# Design review: a nanobody against a nuclear transport factor 2 family protein

The starting design is a 116-residue nanobody modelled against a largely helical patch of a nuclear transport factor 2 family protein from Pseudomonadota. All structures and effects on binding come from computation, not experiment.

Target sequence: MQNLPPVLVAYFDAANTQNVDAFVACFTPDAQVKDENSIHQGHENIAIWNRGVNKKYNCMHVVKSWDQTNGGADAGVEVSGTFPGSPVNLTFRFTLLDDKISALEIG

Starting design: QVQLVESGGGLVRTGGSLRLSCAASGSISDEFWIKWYRQAPGLQREWIATILSSGSTLYASSVEGRFTGSRENEETVYLYLNNLEPEDTAVYYCEVFDLDDEARYWGQGTQVTVSS

Folding the sequences together gives this model.
């Protein structure tokens, strides 16, 4: 894998191992995750969201590509899980602040 | 039910140190966070640190580098307050956030007073 920023390596590792603590530690305290229909703001809501996704879909993430952006990174990710139509390719748009994720939009 | 007891507050001079503790008891899941807040007179309660289930600690910028959190065991955490300043004077509270049922429990608080 080309040199993905370390916090994003940590993000996908935490996501794939279902490590909620490590997952949350990747985000700034006031970070926002926008996942299609919902916005999850702050460490607690992000933890709740991550635990819910883990329970419902048991997802695995494979980063297929990524590009550095002004202020972050966009990653092309293959997501597999127990949902209909698995696997799916989604774009993870990360905004970074001080080596942490301050915003994430998945679409 | 979860019960929380904070202790370790007191009067300390500027530049001094204290160790606060938070002991949780009762029916707690395997995954919970212990969070520290403080409330100075006339101000709103301020989040200062979260000790995660793993023992890793996240800090507010206002205290990072001066305060250190640690988990003693499954039910007890410490918050080390170093290089204290009069602006750190507050009642310090711990909160348990149980990730399994999203329940919150608060302690009674412990007073920290930093004199000049």
């Amino acid at each position: 894998m080309q040199n993905l920023p370390p916090v994003l390596v940590a993000y996908f590792d935490a996501a794939n191992t279902q490590n909620v603590d490590a997952f949350v530690a990747c985000f700034t305290p006031d970070a926002q995750v926008k996942d299609e229909n919902s916005i999850h703001q702050g460490h607690e809501n992000i933890a709740i969201w991550n635990r819910g996704v883990n329970k419902k879909y048991n997802c695995m993430h494979v980063v297929k590509s990524w590009d550095q952006t002004n202020g972050g990174a966009d990653a092309g990710v293959e997501v597999s899980g127990t949902f209909p139509g698995s696997p799916v390719n989604l774009t993870f748009r990360f905004t970074l602040l001080d080596d942490k994720i301050s915003a994430l939009e998945i679409g | 039910q979860v019960q929380l007891v904070e202790s370790g507050g007191g009067l300390v001079r500027t530049g001094g140190s204290l160790r606060l503790s938070c002991a949780a008891s009762g029916s707690i899941s395997d995954e919970f966070w212990i969070k520290w807040y403080r409330q100075a007179p006339g101000l709103q309660r301020e989040w200062i640190a979260t000790i995660l289930s793993s023992g890793s600690t996240l800090y507010a910028s206002s205290v990072e580098g001066r305060f250190t959190g640690s988990r003693e065991n499954e039910e007890t955490v410490y918050l080390y307050l170093n290089n204290l300043e009069p602006e750190d004077t507050a009642v310090y509270y711990c909160e348990v956030f149980d990730l399994d049922d999203e329940a919150r429990y608060w302690g009674q608080g412990t007073q920290v007073t930093v004199s000049s």

Numbering runs sequentially along each chain, not by an antibody scheme. In the binder's CDR1, Trp33 lies against target Val24, His43, Glu44 and Ala47 and hydrogen-bonds to target Asp21. CDR2 also meets Asp21, through Leu52 and backbone hydrogen bonds from Ser53 and Ser54. Binder Leu58 touches target Ala25, and framework Trp47 touches target Pro29.

In CDR3, Phe97 covers target Glu44 and Ile48, Glu102 rests on Ile48, and Leu99 contacts target Arg51. Salt bridges join binder Glu31 and Asp100 to Arg51, and binder Lys35 and Arg104 to Glu44, which also has binder Glu95 close by. This design is the first lead.

## 1. p.Trp33Phe + p.Ser54Asp

According to the prediction, this variant binds far worse than the current lead. It has no reliable pose, so its contacts are unknown. Phenylalanine is smaller than binder Trp33 and lacks the ring NH that can bond to target Asp21, while the new aspartate brings negative charge toward that residue. Either could be responsible.

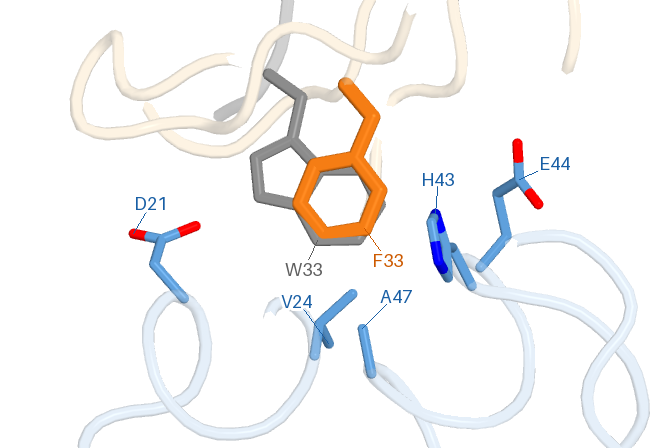
Binder p.Trp33Phe with target Asp21, Val24, His43, Glu44 and Ala47, showing the old side chain in gray, the new in orange and the target's residues in blue. These views use one predicted model apiece and draw its polar contacts as dashes; the text goes by what most predictions agree on, which may be fewer bonds.

## 2. p.Phe97Asn + p.Asp100Tyr

With these substitutions, predicted binding gets much worse, and the model cannot place the binder with confidence. Asparagine is a small, polar replacement for the ring covering target Glu44 and Ile48, and tyrosine cannot keep the salt bridge to target Arg51. Both losses may contribute.

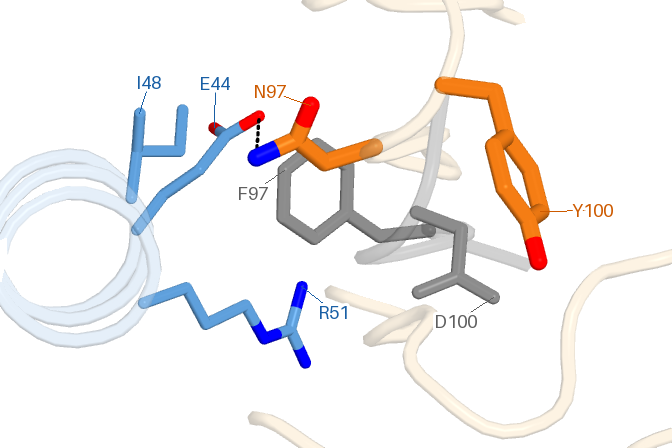
Binder p.Phe97Asn + p.Asp100Tyr with target Glu44, Ile48 and Arg51.

## 3. p.Ser54Lys + p.Phe97Arg

Here computed affinity is diminished relative to the current lead. Binder Lys54 keeps the backbone bond to target Asp21 and packs against it. Binder Arg97 forms a salt bridge with target Glu44 but gives up Ile48.

Elsewhere, binder Asp30 pairs with target Arg51, and binder Glu31 reaches target Val20 and comes close to the like-charged Asp21. Binder Trp33 loses its hydrogen bond, and Trp47 and Leu58 leave target Pro29 and Ala25. The new charge pairs apparently do not repay this shift in fit.

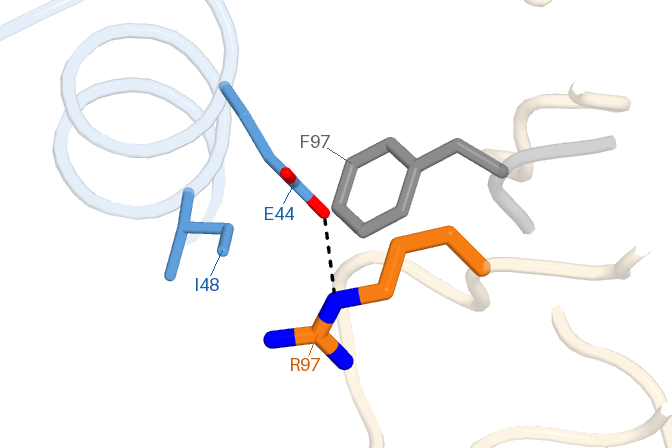
Binder p.Phe97Arg with target Glu44 and Ile48.

## 4. p.Trp33Leu + p.Asp100Ser

This change seems to hurt predicted binding badly, and no dependable pose emerges. Leucine has neither the breadth nor the hydrogen-bond donor of binder Trp33, and serine removes a charge partner of target Arg51. Both tryptophan replacements fare poorly, though each has a companion substitution.

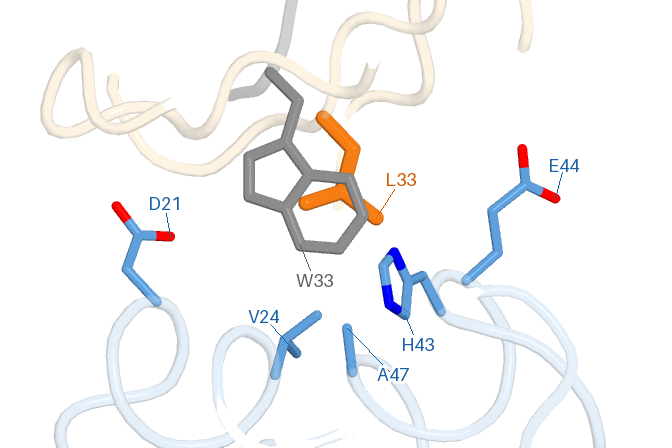
Binder p.Trp33Leu with target Asp21, Val24, His43, Glu44 and Ala47.

## 5. p.Glu31Lys + p.Ser54Asp

According to the structural model, this pair increases binding, and it becomes the current lead. Binder Lys31 only grazes target Arg51, where glutamate made a salt bridge. Binder Asp54 keeps the backbone bond to target Asp21 and adds packing, despite their matching charges, while binder Leu99 gains contact with target Val20.

Closer packing may outweigh the unpromising electrostatics, but the contacts explain the gain poorly. Since Asp54 is tolerated here, p.Trp33Phe becomes the likelier cause of the loss in step 1.

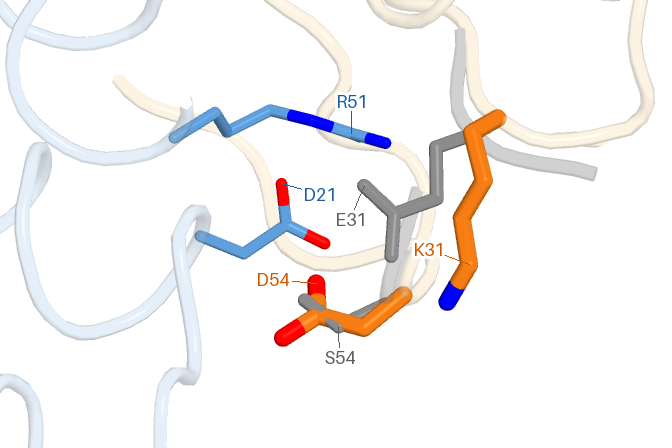
Binder p.Ser54Asp + p.Glu31Lys with target Asp21 and Arg51.

## 6. p.Asp54Glu + p.Asp100Tyr

Against the target, these substitutions make for a worse predicted binder than the current lead. Binder Glu54 meets target Asp21 just as aspartate did. Binder Tyr100 lies against target Arg51 without the salt bridge, and binder Leu99 adds target Ala47. The lost charge pair is the most visible explanation, although the longer side chain at 54 may also matter.

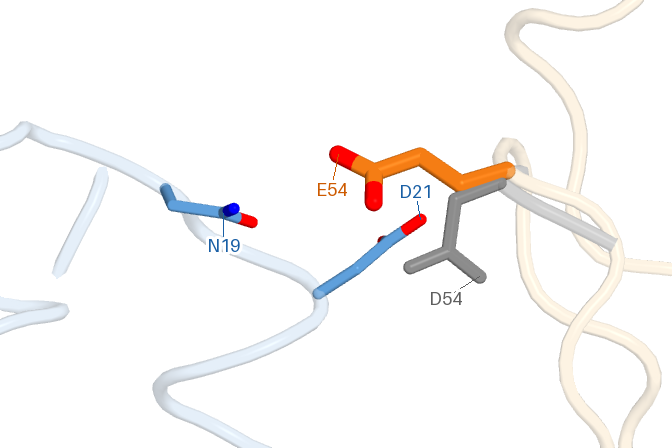
Binder p.Asp54Glu with target Asn19 and Asp21.

## 7. p.Leu52Glu + p.Leu99Ile

The prediction has this variant binding far worse than the current lead, with no trustworthy pose. Glutamate puts another acid where binder Leu52 packed against target Asp21. Isoleucine stays hydrophobic but branches nearer the backbone, which could spoil the fit that Leu99 had with target Val20 and Arg51.

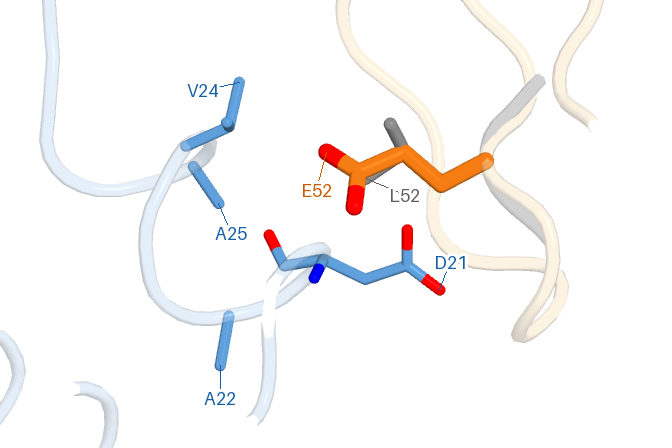
Binder p.Leu52Glu, laid onto the earlier design's pose, with target Asp21, Ala22, Val24 and Ala25.

## 8. p.Thr57Val + p.Arg104Lys

With this pair, modelled binding gets better, and both substitutions enter the current lead. Binder position 57 makes no consistent target contact as either residue. Binder Lys104 preserves the salt bridge to target Glu44, without arginine's packing in this model. No new contact accounts for the gain; valine might support the shape of CDR2, or lysine might sit more easily beside Glu44.

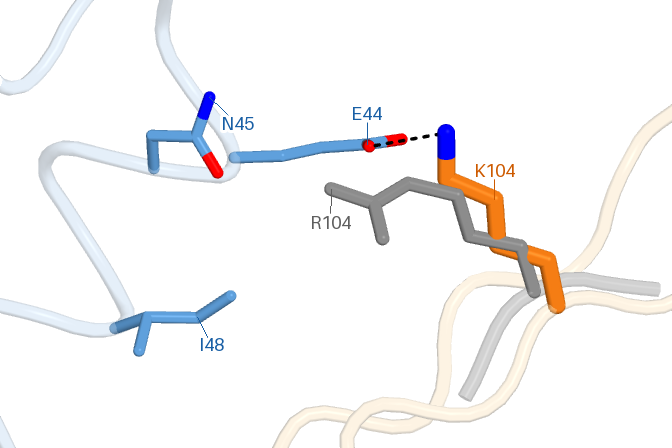
Binder p.Arg104Lys with target Glu44, Asn45 and Ile48.

## 9. p.Asp54His + p.Asp100Tyr

Predicted affinity falls below that of the current lead. Binder His54 removes the like-charge pairing with target Asp21 and adds a hydrogen bond, and binder Leu99 gains target Ala47 and Ile48. Yet binder Tyr100 again trades the salt bridge with target Arg51 for packing. That trade is shared with step 6, which suggests that the acid at 100 matters.

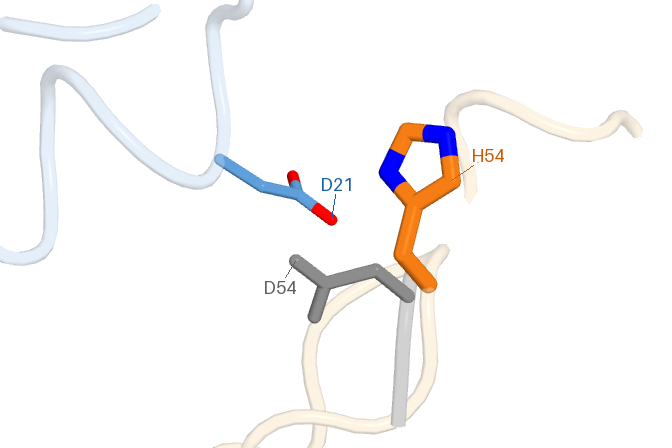
Binder p.Asp54His with target Asp21.

## 10. p.Glu95Arg + p.Glu102Val

These substitutions appear to do great harm to computed binding. Binder Arg95 turns a like-charge encounter with target Glu44 into a salt bridge, while binder Val102 scarcely reaches target Ile48, on which glutamate rested. The lost packing may be costly, or arginine may crowd a site already served by binder Lys35 and Lys104.

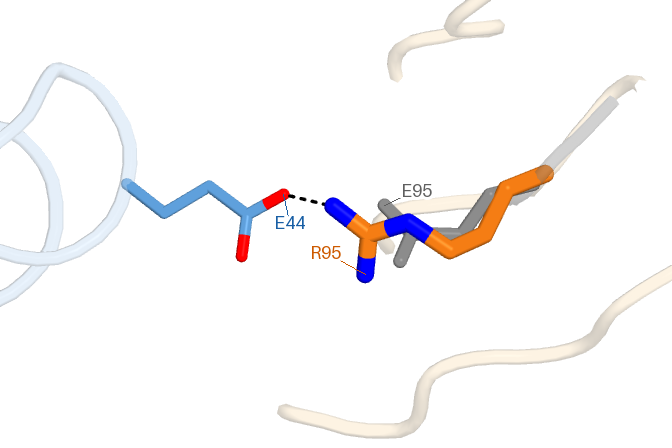
Binder p.Glu95Arg with target Glu44.

## 11. p.Lys31Ile + p.Val57Thr

In the structural model, this pair sharply decreases binding. Binder Ile31 brushes target Val20 and Asp21 instead of Arg51, and the restored Thr57 remains out of steady contact. Binder Leu58 loses target Ala25, and Leu99 moves from target Val20 toward Ala47 and Ile48. Positions that hardly touch the target may thus influence how other residues sit.

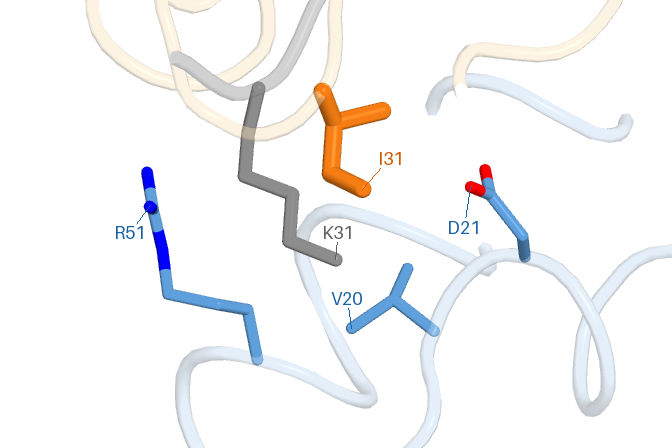
Binder p.Lys31Ile with target Val20, Asp21 and Arg51.

## 12. p.Ser53Gly + p.Leu58Asn

The result is a much poorer predicted binder, whose placement is uncertain. Binder Ser53 bonded to target Asp21 through the backbone; glycine could do likewise, but may make CDR2 too flexible. Asparagine also offers target Ala25 a polar amide in place of the hydrophobic Leu58.

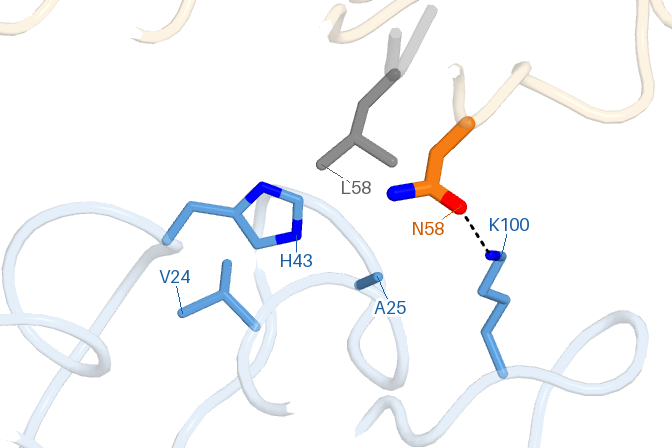
Binder p.Leu58Asn with target Val24, Ala25, His43 and Lys100.

## 13. p.Lys31Ile + p.Asp54Ser

This variant is predicted to bind far worse than the current lead. Binder Ile31 skims target Arg51, much as lysine did. Binder Ser54 keeps the backbone bond to target Asp21 and adds another hydrogen bond, shedding both the like charge and the packing. These modest differences do not explain so large a drop, but both residues introduced in step 5 are gone.

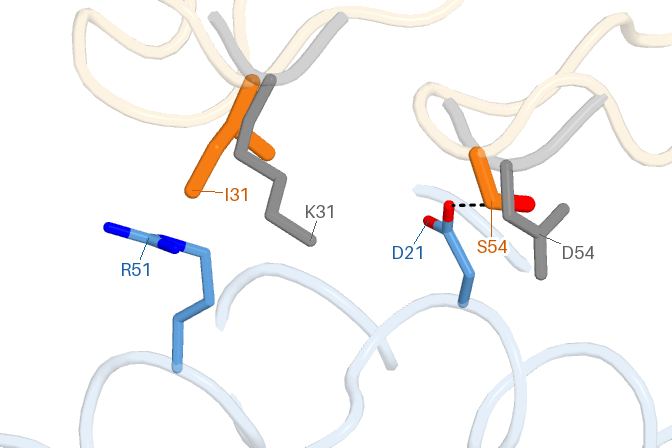
Binder p.Asp54Ser + p.Lys31Ile with target Asp21 and Arg51.

## 14. p.Lys31Gly + p.Val57Thr

For this pair, expected binding gets much worse. Binder Gly31 loses the faint touch on target Arg51, and Thr57 again has no stable contact, so the interface offers little explanation. Every replacement of Lys31 does badly, but each comes with a reversion at 54 or 57, leaving lysine's own contribution unresolved.

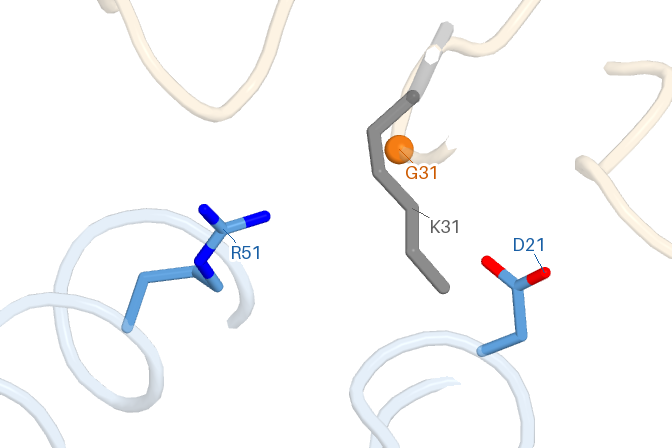
Binder p.Lys31Gly with target Asp21 and Arg51.

## 15. p.Phe97Ile + p.Leu99Asn

Computed affinity is greatly diminished, and the model settles on no convincing pose. Isoleucine lacks the flat face that binder Phe97 presents to target Glu44 and Ile48. Asparagine takes away the hydrophobic contact of binder Leu99 with target Val20. Together they probably undermine the packing of CDR3.

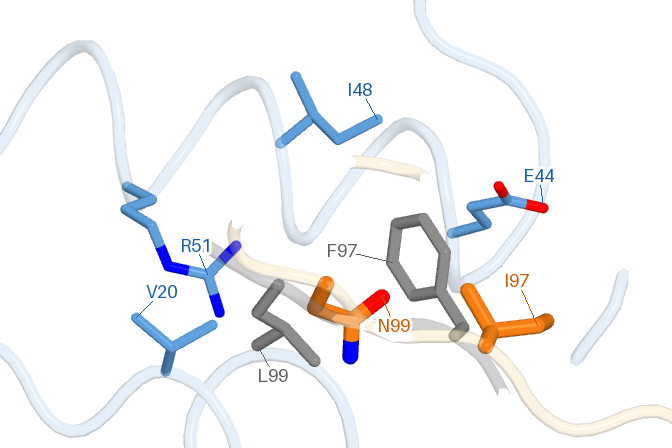
Binder p.Leu99Asn + p.Phe97Ile with target Val20, Glu44, Ile48 and Arg51.

## 16. p.Ser53Glu + p.Phe97Tyr

This combination seems to hurt severely in the prediction, which yields no reliable complex. Glutamate adds bulk and negative charge where the binder's backbone meets target Asp21. Tyrosine keeps the ring at 97, but its hydroxyl may not fit beside target Glu44 and Ile48. The two effects cannot be separated.

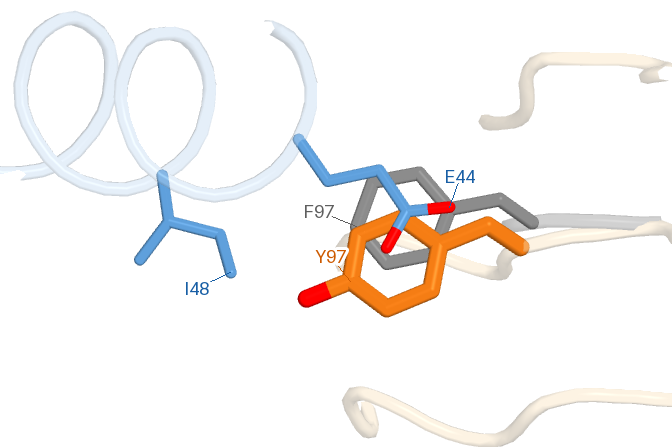
Binder p.Phe97Tyr, laid onto the earlier design's pose, with target Glu44 and Ile48.

## 17. p.Leu58Arg + p.Phe97Leu

According to the model, these substitutions greatly decrease binding and leave the pose unresolved. Arginine brings a long, charged side chain to the small, nonpolar target Ala25, and leucine offers target Ile48 less surface than phenylalanine. Every variant altering binder Phe97 is predicted to be weaker, which suggests a close fit, although none changes it alone.

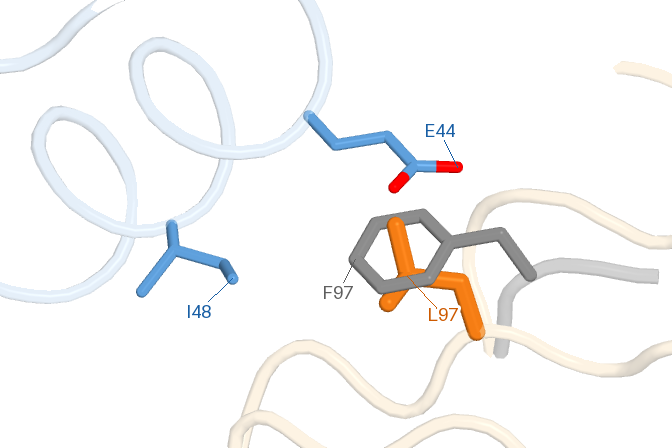
Binder p.Phe97Leu with target Glu44 and Ile48.

## 18. p.Glu95Ser + p.Asp101Thr

This pair makes for a better predicted binder and becomes the current lead. Binder Ser95 removes the like charge beside target Glu44 and makes no steady contact itself. Position 101 has none before or after. Relief of repulsion is a plausible cause: unlike the variant in step 10, this one achieves it without adding bulk or losing Glu102. Thr101 may contribute too.

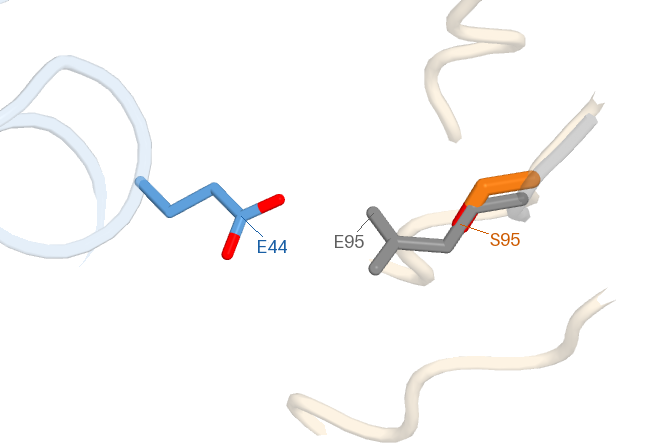
Binder p.Glu95Ser with target Glu44.

## The resulting design

The best design overall comes from step 18 and carries p.Glu31Lys + p.Ser54Asp + p.Thr57Val + p.Glu95Ser + p.Asp101Thr + p.Arg104Lys. It is predicted to bind far better than the start, with a confidently modelled interface.

Final design: QVQLVESGGGLVRTGGSLRLSCAASGSISDKFWIKWYRQAPGLQREWIATILSDGSVLYASSVEGRFTGSRENEETVYLYLNNLEPEDTAVYYCSVFDLDTEAKYWGQGTQVTVSS

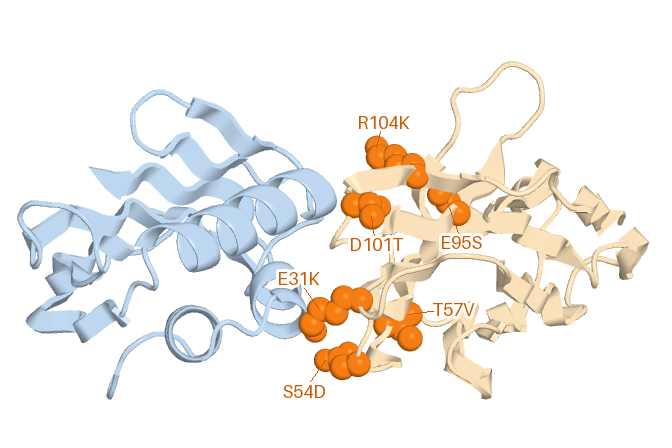
The whole final complex, with the target in pale blue, the binder in pale orange and side chains that differ from the start as orange spheres.

## What this target wants

The predictions favor keeping the binder's aromatic centre: tryptophan at 33 against target Asp21, Val24, His43, Glu44 and Ala47, and phenylalanine at 97 over Glu44 and Ile48. Around it, they favor leucines at 52, 58 and 99, facing target Asp21, Ala25 and Val20 respectively. Binder Trp47 stays on target Pro29, and Glu102 on Ile48.

Target Glu44 is best served in these models by binder lysines at 35 and 104, with a small neutral residue at 95. Target Arg51 suits an aspartate at binder position 100. Target Asp21 takes backbone hydrogen bonds from binder Ser53 and Asp54, despite the latter's charge. Binder Lys31, Val57 and Thr101 accompany predicted gains with little or no direct contact. Because substitutions always come in pairs, each single-position preference is an inference.

The predictions argue against shrinking the aromatic residues, making the leucines polar, adding acids at 52 or 53, or removing the acid at 100. They also discourage trading established packing for a new salt bridge, as the arginine variants at 95 and 97 illustrate.